# Designing a minibinder against a cysteine hydrolase

The target is a cysteine hydrolase from *Candidatus* Methanofastidiosa.

Target sequence: MERYTLLIINMLNDFVYGKSKYEYARGIIGPIGEISNFFREHKFPIIYLCDAHLKNNDREIKILGEHAIDGTEGARIIDDIVPREGDYVIKKRKYSGFYGTELDELLREMEMKNLVFSGLLTSLSIRHTVADAYYRNYNCIILTNACCDVKNDLHLKSVLYIRDYYGANAVSTMNFPRLYVDREGI

Starting binder: SPKIKLSKRQKERLEHAVANLEHLIKRFADEDDDPDIADIIEDQAKALADILMKSDMPNLDELLGKILKALEKGFPKVAKKYKKFVEENR

The two are predicted to dock like this:
């Protein structure tokens, strides 16, 4: 029986709400909530990957401006999809959720091989995490309606890039259950 | 099937999701003959419509219609598949 890990990337107050929010971020909250419920019902792990930057040290802050400073309200996961008992939360300081974190160790300990991606931004944290997952021989699935970018064209091009060069499957939250989990009658 | 009851905030998020999809369709309308782009648009349109149809959205027909209208302008072949999907699952 195949098992899947849901990665929820950077659904944080600074990126979803507030003055510097991403325009398309609110549109993916619903799909993320729905697929999260599905994962919990199947006892599949959910891991939140969250930017947690050092204000005066992290190069990313100098490049992209101040965001998701560790310990601030802006770095908190949005209330709409808070972690529940049994979920995991991993802090990161670079785009990739694997770089300098315990993600790979946790996934190996749980014997997980299949990663399902949601959150933001498709071209940055998602893409770089998929690249690192590819290097580590994880199978990757991108939930096309549960990821977003700063613009829709960048999102779409990034999904196609990830599919074409890292072998990821691109699927909606509607089709993921039917195609990958609920294949009853076989 | 029983409809999923949505909070006011959940309904607002679905309305934002429809608006996001309309923008995506318009943005890529000139590339409607690219099968990779068309497949992603179709998948997202059907996924959002499925969520809407399973819920208690009071303006369901309006929202489904907004998606269809955008597809008819930008991705007419997808619009036909979307319309059939909605009819079969309504």
């Amino acid at each position: 029986m195949e098992r899947y890990t849901l990665l929820i990337i950077n659904m944080l107050n600074d990126f979803v709400y507030g003055k510097s929010k991403y325009e398309y971020a609110r549109g993916i909250i619903g799909p993320i909530g729905e697929i999260s419920n599905f994962f919990r019902e199947h006892k599949f792990p959910i891991i939140y990957l969250c930017d947690a930057h050092l204000k005066n040290n992290d190069r990313e802050i100098k490049i992209l401006g101040e965001h998701a400073i560790d310990g601030t309200e802006g770095a908190r996961i949005i209330d709409d999809i808070v972690p529940r008992e049994g979920d995991y939360v991993i802090k990161k300081r670079k785009y990739s959720g694997f770089y300098g974190t315990e993600l790979d160790e946790l996934l190996r300990e749980m014997e997980m091989k299949n990663l399902v991606f949601s959150g933001l931004l498709t071209s940055l944290s998602i893409r770089h995490t998929v690249a690192d997952a590819y290097y580590r021989n994880y199978n990757c699935i991108i939930l096309t309606n549960a990821c977003c970018d700063v613009k829709n064209d960048l999102h779409l091009k990034s999904v196609l890039y990830i599919r074409d060069y890292y072998g990821a499957n691109a699927v909606s939250t509607m089709n993921f259950p039917r195609l990958y989990v609920d294949r009853e009658g076989i | 099937s029983p409809k999923i009851k949505l909070s006011k905030r959940q309904k607002e998020r679905l309305e934002h999701a429809v608006a996001n999809l309309e923008h995506l369709i318009k943005r890529f309308a000139d590339e409607d003959d690219d099968p990779d782009i068309a497949d992603i648009i179709e998948d997202q349109a059907k996924a959002l419509a499925d969520i809407l149809m399973k819920s208690d959205m009071p303006n369901l027909d309006e929202l489904l219609g907004k998606i269809l209208k955008a597809l008819e302008k930008g991705f007419p072949k997808v619009a036909k598949k979307y319309k059939k999907f909605v009819e079969e699952n309504r």

All structures and changes in binding described here come from computation rather than measurement.

## The first helix, near target Tyr24 and Asn152

The first variant changes binder asparagine 20 to tyrosine. Asn20 lies against target Tyr24 and forms a backbone hydrogen bond with target Asn152. Predicted affinity is lower, so the starting design remains the incumbent, the best design so far. The variant cannot be placed reliably on the target; perhaps the ring needs more room than this site offers.

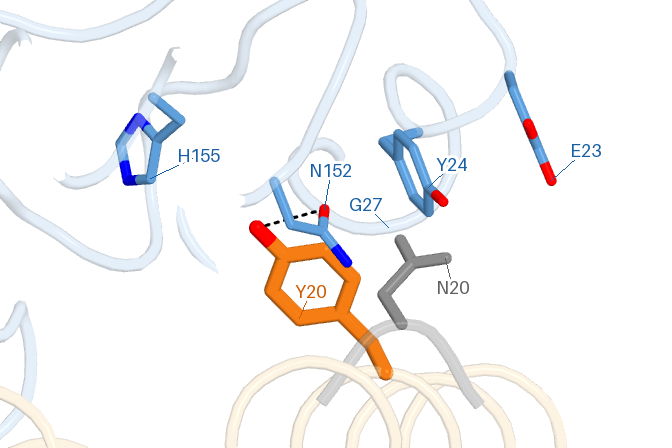
Binder asparagine 20 (gray) to tyrosine (orange), with target residues including Tyr24, Gly27 and Asn152 in blue. Here and below, any dashes link polar atoms that lie close in one sampled model; some don't hold up in repeat predictions, and the text doesn't count them.

Binder Phe28 touches target Asp153 and Leu156. Swapping phenylalanine 28 to asparagine is predicted to be harmless, but brings no gain and is not kept. Asn28 reaches the same partners, which suggests that an aromatic ring is not essential here.

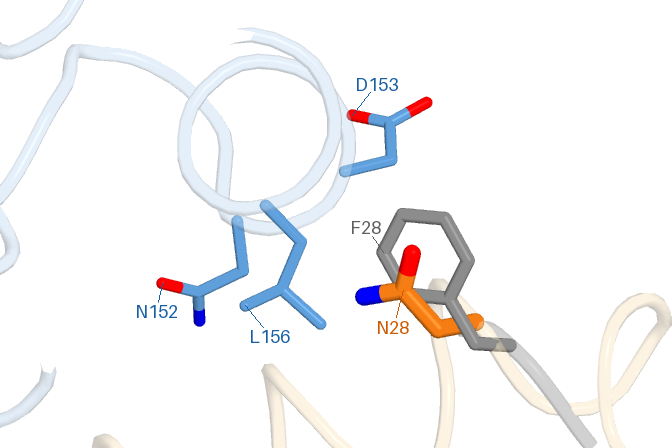
Phenylalanine 28 to asparagine, beside target Asn152, Asp153 and Leu156.

The next swap, phenylalanine 28 to leucine, replaces the same ring against target Asp153 and Leu156. This variant is a poorer predicted binder and is set aside. Its position on the target is uncertain, leaving unexplained why hydrophobic leucine fares worse than polar asparagine.

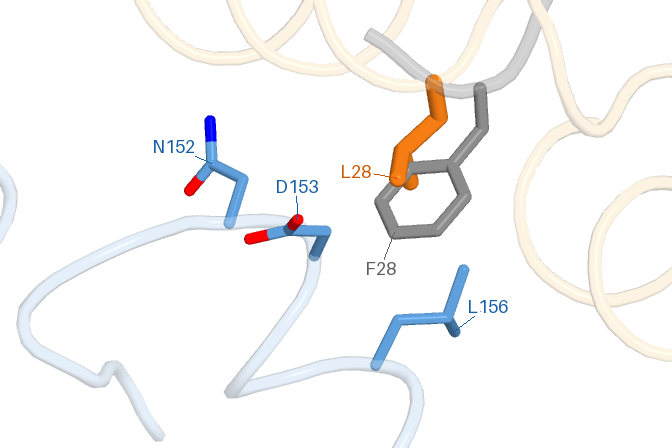
Phenylalanine 28 to leucine, near target Asn152, Asp153 and Leu156.

## The second helix, near target Pro31

Binder Ile51 has no consistent contact with the target. With isoleucine 51 changed to methionine, predicted affinity is much higher, and the variant becomes the incumbent. Met51 rests on Gly30, Pro31 and Glu34 of a target helix. Its flexible side chain probably reaches a surface that isoleucine, branched next to the backbone, cannot easily cover.

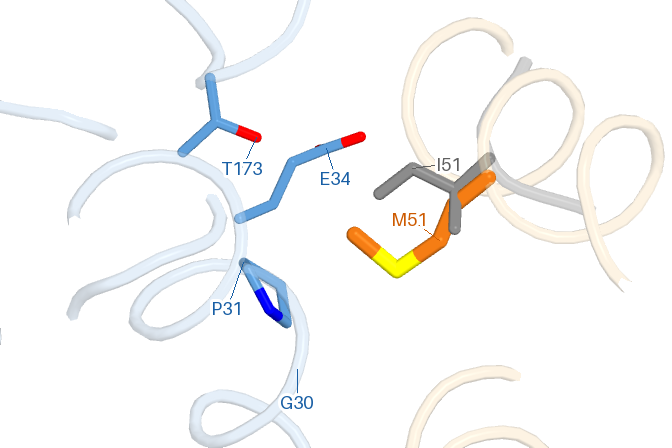
Isoleucine 51 to methionine, with target Gly30, Pro31 and Glu34.

## Along the first helix

In the new incumbent, binder His23 hydrogen-bonds to target Tyr24 and Asn152. Changing histidine 23 to isoleucine is predicted to be very harmful, so histidine stays. No dependable bound arrangement emerges. A plausible cause is that isoleucine's side chain can neither donate nor accept hydrogen bonds.

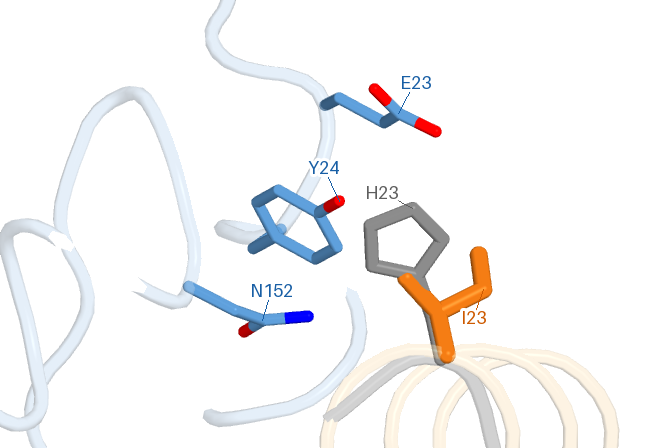
Histidine 23 to isoleucine, overlaid on the earlier design's pose, near target Glu23, Tyr24 and Asn152.

Another variant takes binder alanine 17 to glutamine, replacing a methyl group that sits against target Gly27. It is expected to be a far weaker binder and is dropped. Gln17 touches target Gly27 and Pro31, but binder His16 loses target Arg26, and binder His23 loses its hydrogen bond to target Tyr24. The larger side chain may wedge the helices apart.

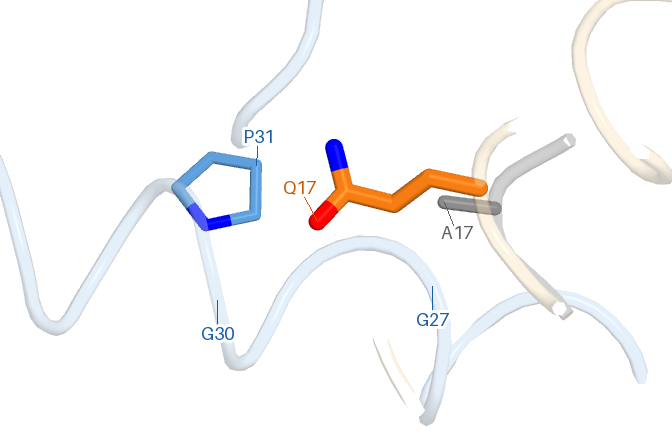
Alanine 17 to glutamine, beside target Gly27, Gly30 and Pro31.

Phenylalanine 28 to leucine is now tried in the Met51 binder, where the ring meets target Asn152, Asp153 and Leu156. Predicted affinity is much lower, and Phe28 is retained. Again the variant has no reliable placement. Since asparagine was tolerated earlier, losing the ring alone seems an insufficient explanation.

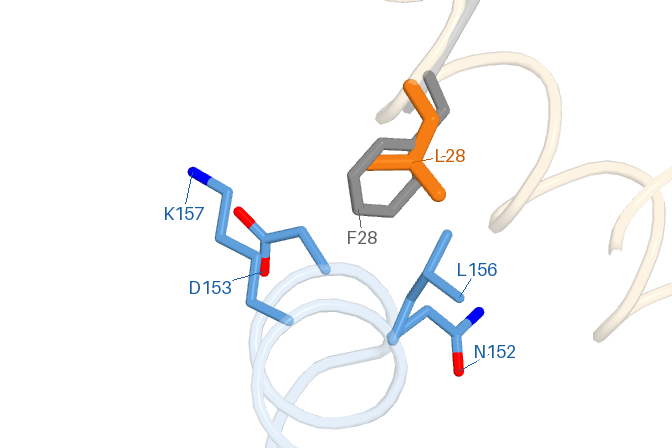
Phenylalanine 28 to leucine, with target Asn152, Asp153, Leu156 and Lys157.

## The target helix from Asn152 to Arg163

Binder Arg27 lies against target Asp153 and forms a salt bridge with it. Reversing the charge, arginine 27 to glutamate, leaves predicted affinity about the same, and the incumbent stands. Glu27 touches target Asn152 instead. The salt bridge apparently contributes little overall, as is common when water competes for charged groups.

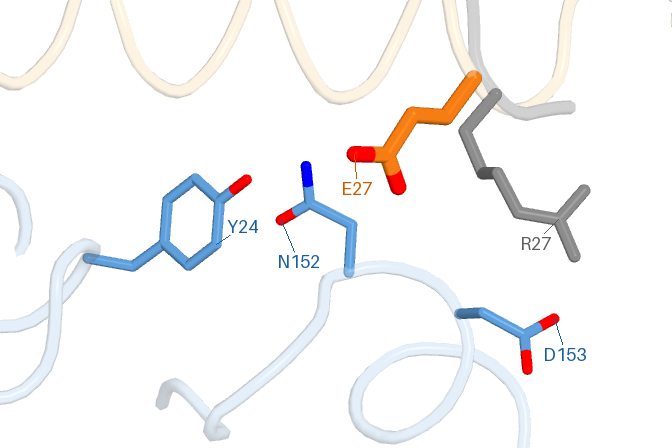
Arginine 27 to glutamate, near target Tyr24, Asn152 and Asp153.

On the binder's second helix, Asp36 touches target Arg163 and forms a salt bridge with it. Swapping aspartate 36 to tyrosine gives a much poorer predicted binder, which is discarded. Tyr36 still contacts the arginine but cannot balance its charge. This ion pair probably matters, although the ring's bulk could also contribute.

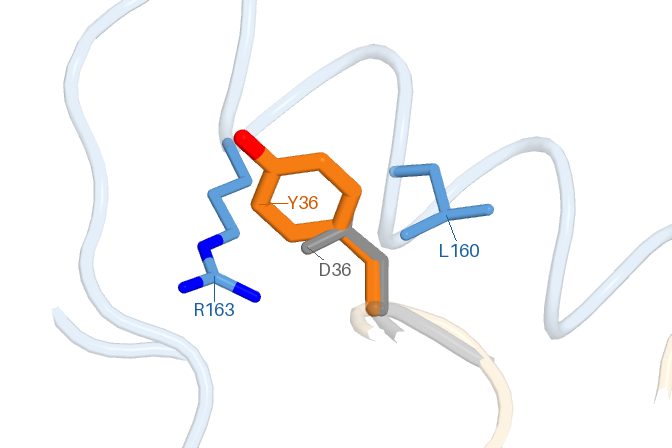
Aspartate 36 to tyrosine, beside target Leu160 and Arg163.

Binder arginine 27 to aspartate again replaces the residue paired with target Asp153. The swap is predicted to be helpful and joins Met51 in the incumbent. Asp27 touches and hydrogen-bonds to target Asn152, while binder His23 gives up its bond to that residue. Contacts also shift farther away, so the gain cannot be assigned to the new bond alone.

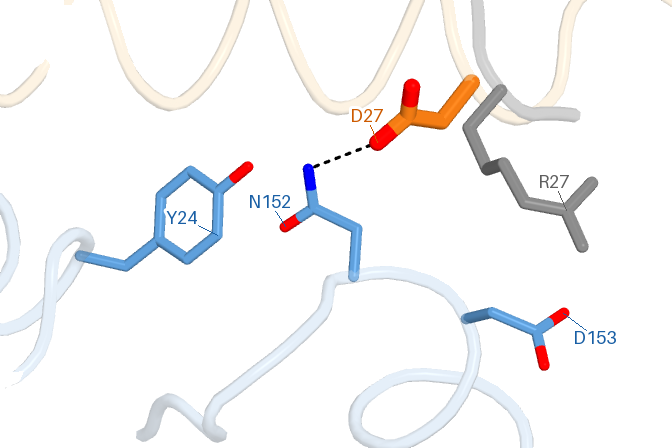
Arginine 27 to aspartate, with target Tyr24, Asn152 and Asp153.

## Around target Asp80 and Met174

Binder Arg13 touches target Tyr17, Arg26 and Ile29, hydrogen-bonds to that tyrosine, and forms a salt bridge with target Asp80. Changing arginine 13 to asparagine is expected to give a stronger binder, and the swap is carried forward. Asn13 hydrogen-bonds to target Arg26 and Asp80 while still touching Ile29, and binder Glu12 gains a salt bridge to target Arg26. Removing a positive charge beside that arginine may allow this network to form.

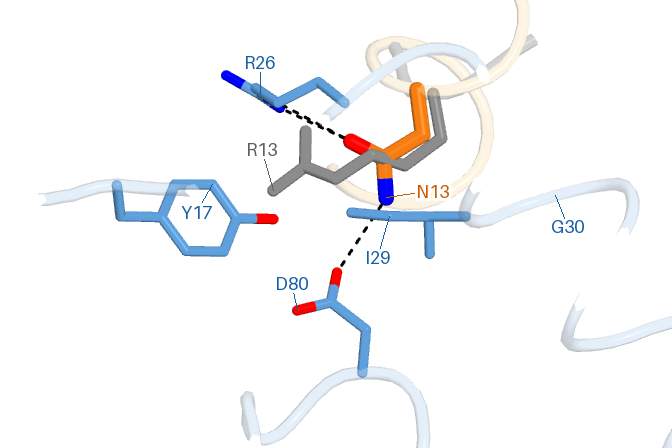
Arginine 13 to asparagine, among target Tyr17, Arg26, Ile29 and Asp80.

Binder Asp50 rests on target Met174, close to the like charge of target Glu34. The swap of aspartate 50 to isoleucine is predicted to be neutral and is not adopted. Ile50 keeps the methionine contact and removes the charge conflict, but binder Phe85 no longer reaches target Met174. These effects may cancel.

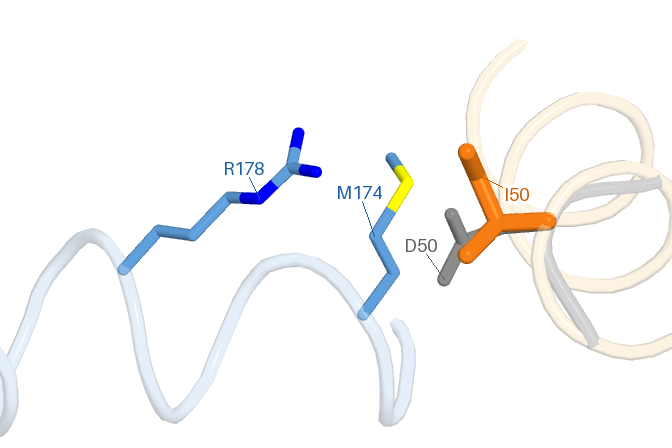
Aspartate 50 to isoleucine, near target Met174 and Arg178.

## The patches at target Asn152 and Pro31

The next variant changes binder aspartate 27 to lysine, replacing a hydrogen-bond partner of target Asn152. Predicted affinity is essentially unchanged, so Asp27 stays. Lys27 touches target Asp153, while binder Asn20 and His23 regain hydrogen bonds with target Asn152, possibly compensating for the one lost.

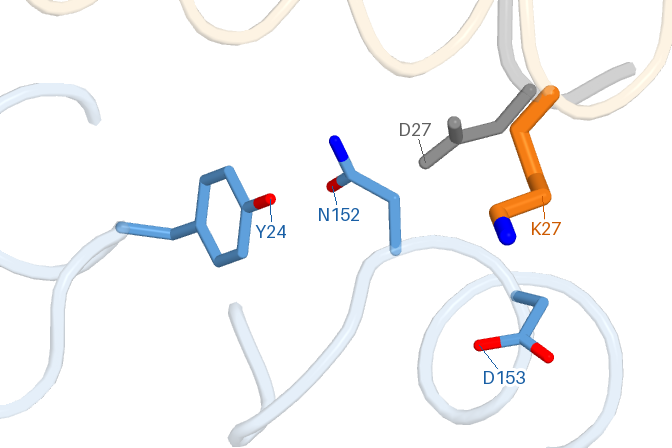
Aspartate 27 to lysine, beside target Tyr24, Asn152 and Asp153.

Binder Met51 covers target Gly30, Pro31 and Glu34. Methionine 51 to leucine yields an equally good predicted binder, which does not displace the incumbent. Leu51 loses the glycine but keeps the proline and glutamate. Reaching those residues may be what separates both leucine and methionine from isoleucine.

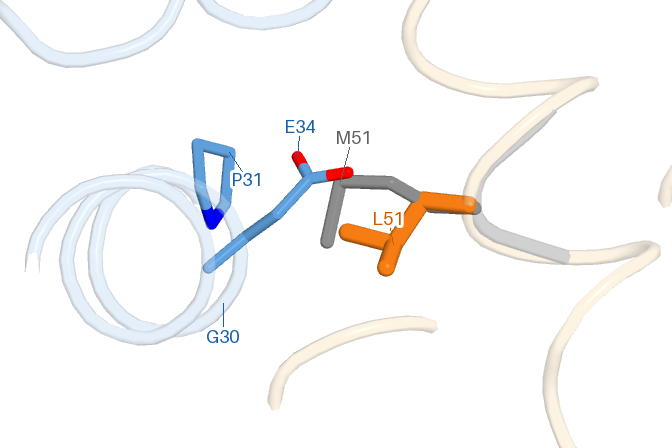
Methionine 51 to leucine, with target Gly30, Pro31 and Glu34.

Swapping binder aspartate 27 to asparagine removes the charge from the side chain hydrogen-bonded to target Asn152. The change is predicted to be harmless, without improving on the incumbent. Asn27 still touches that residue but lacks the bond, suggesting that neither charge nor bond is indispensable.

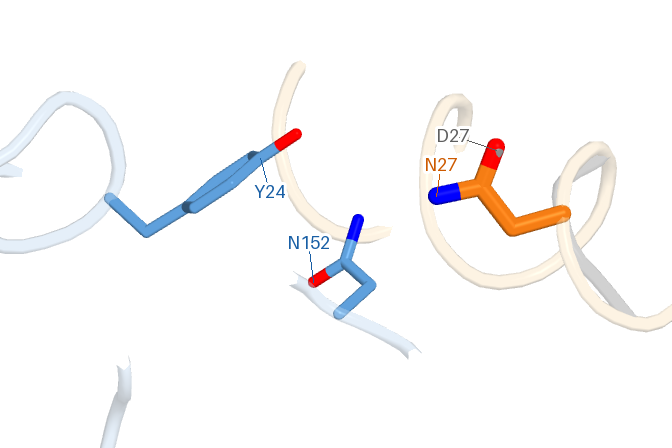
Aspartate 27 to asparagine, near target Tyr24 and Asn152.

Binder aspartate 27 to valine replaces the same polar partner of target Asn152 with a small hydrophobic group. Predicted affinity is about level, and Asp27 is kept. Val27 contacts target Asp153, and binder Asn20 and His23 bond to target Asn152, as they do with lysine. This position seems permissive; the contacts do not explain aspartate's advantage over arginine.

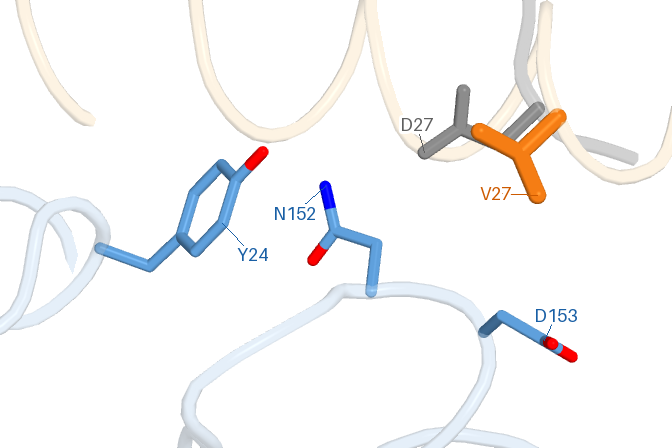
Aspartate 27 to valine, beside target Tyr24, Asn152 and Asp153.

## The whole interface

The best design combines isoleucine 51 to methionine, arginine 27 to aspartate and arginine 13 to asparagine. It is expected to be a much stronger binder than the starting design, and its interface is modelled with confidence.

Final binder: SPKIKLSKRQKENLEHAVANLEHLIKDFADEDDDPDIADIIEDQAKALADMLMKSDMPNLDELLGKILKALEKGFPKVAKKYKKFVEENR

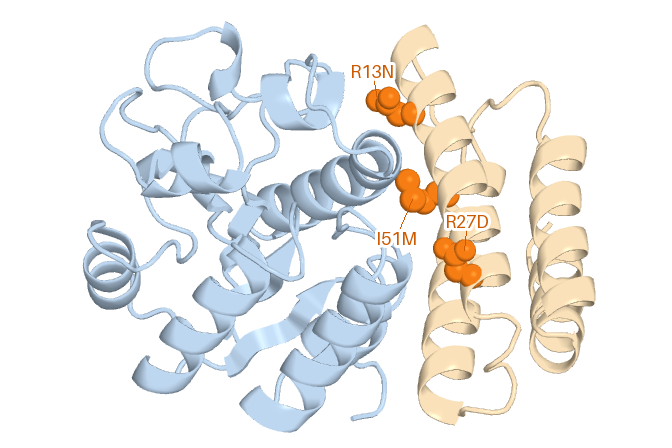
The final complex, with the target pale blue, the binder pale orange and side chains that differ from the start as orange spheres.

On the binder's second helix, the predictions favor a hydrophobic side chain at position 51 that reaches target Pro31 and Glu34: methionine or leucine rather than isoleucine. They also favor aspartate over tyrosine at position 36, opposite target Arg163. Binder Ile37 and Ile40 lie against target Leu156, and binder Asp43 and Gln44 hydrogen-bond to the target's backbone, though no variant tests these.

On the first helix, they favor neutral, polar asparagine over arginine at position 13, between target Arg26 and Asp80. Small Ala17 suits the close approach to target Gly27, and binder Asn20 and His23 suit the polar surface around target Tyr24 and Asn152. Binder position 27 does about equally well with aspartate, asparagine, lysine or valine, while position 28 takes phenylalanine or, at least in the starting design, asparagine. The predictions argue against added bulk at binder positions 17 and 20, isoleucine at 23 and leucine at 28.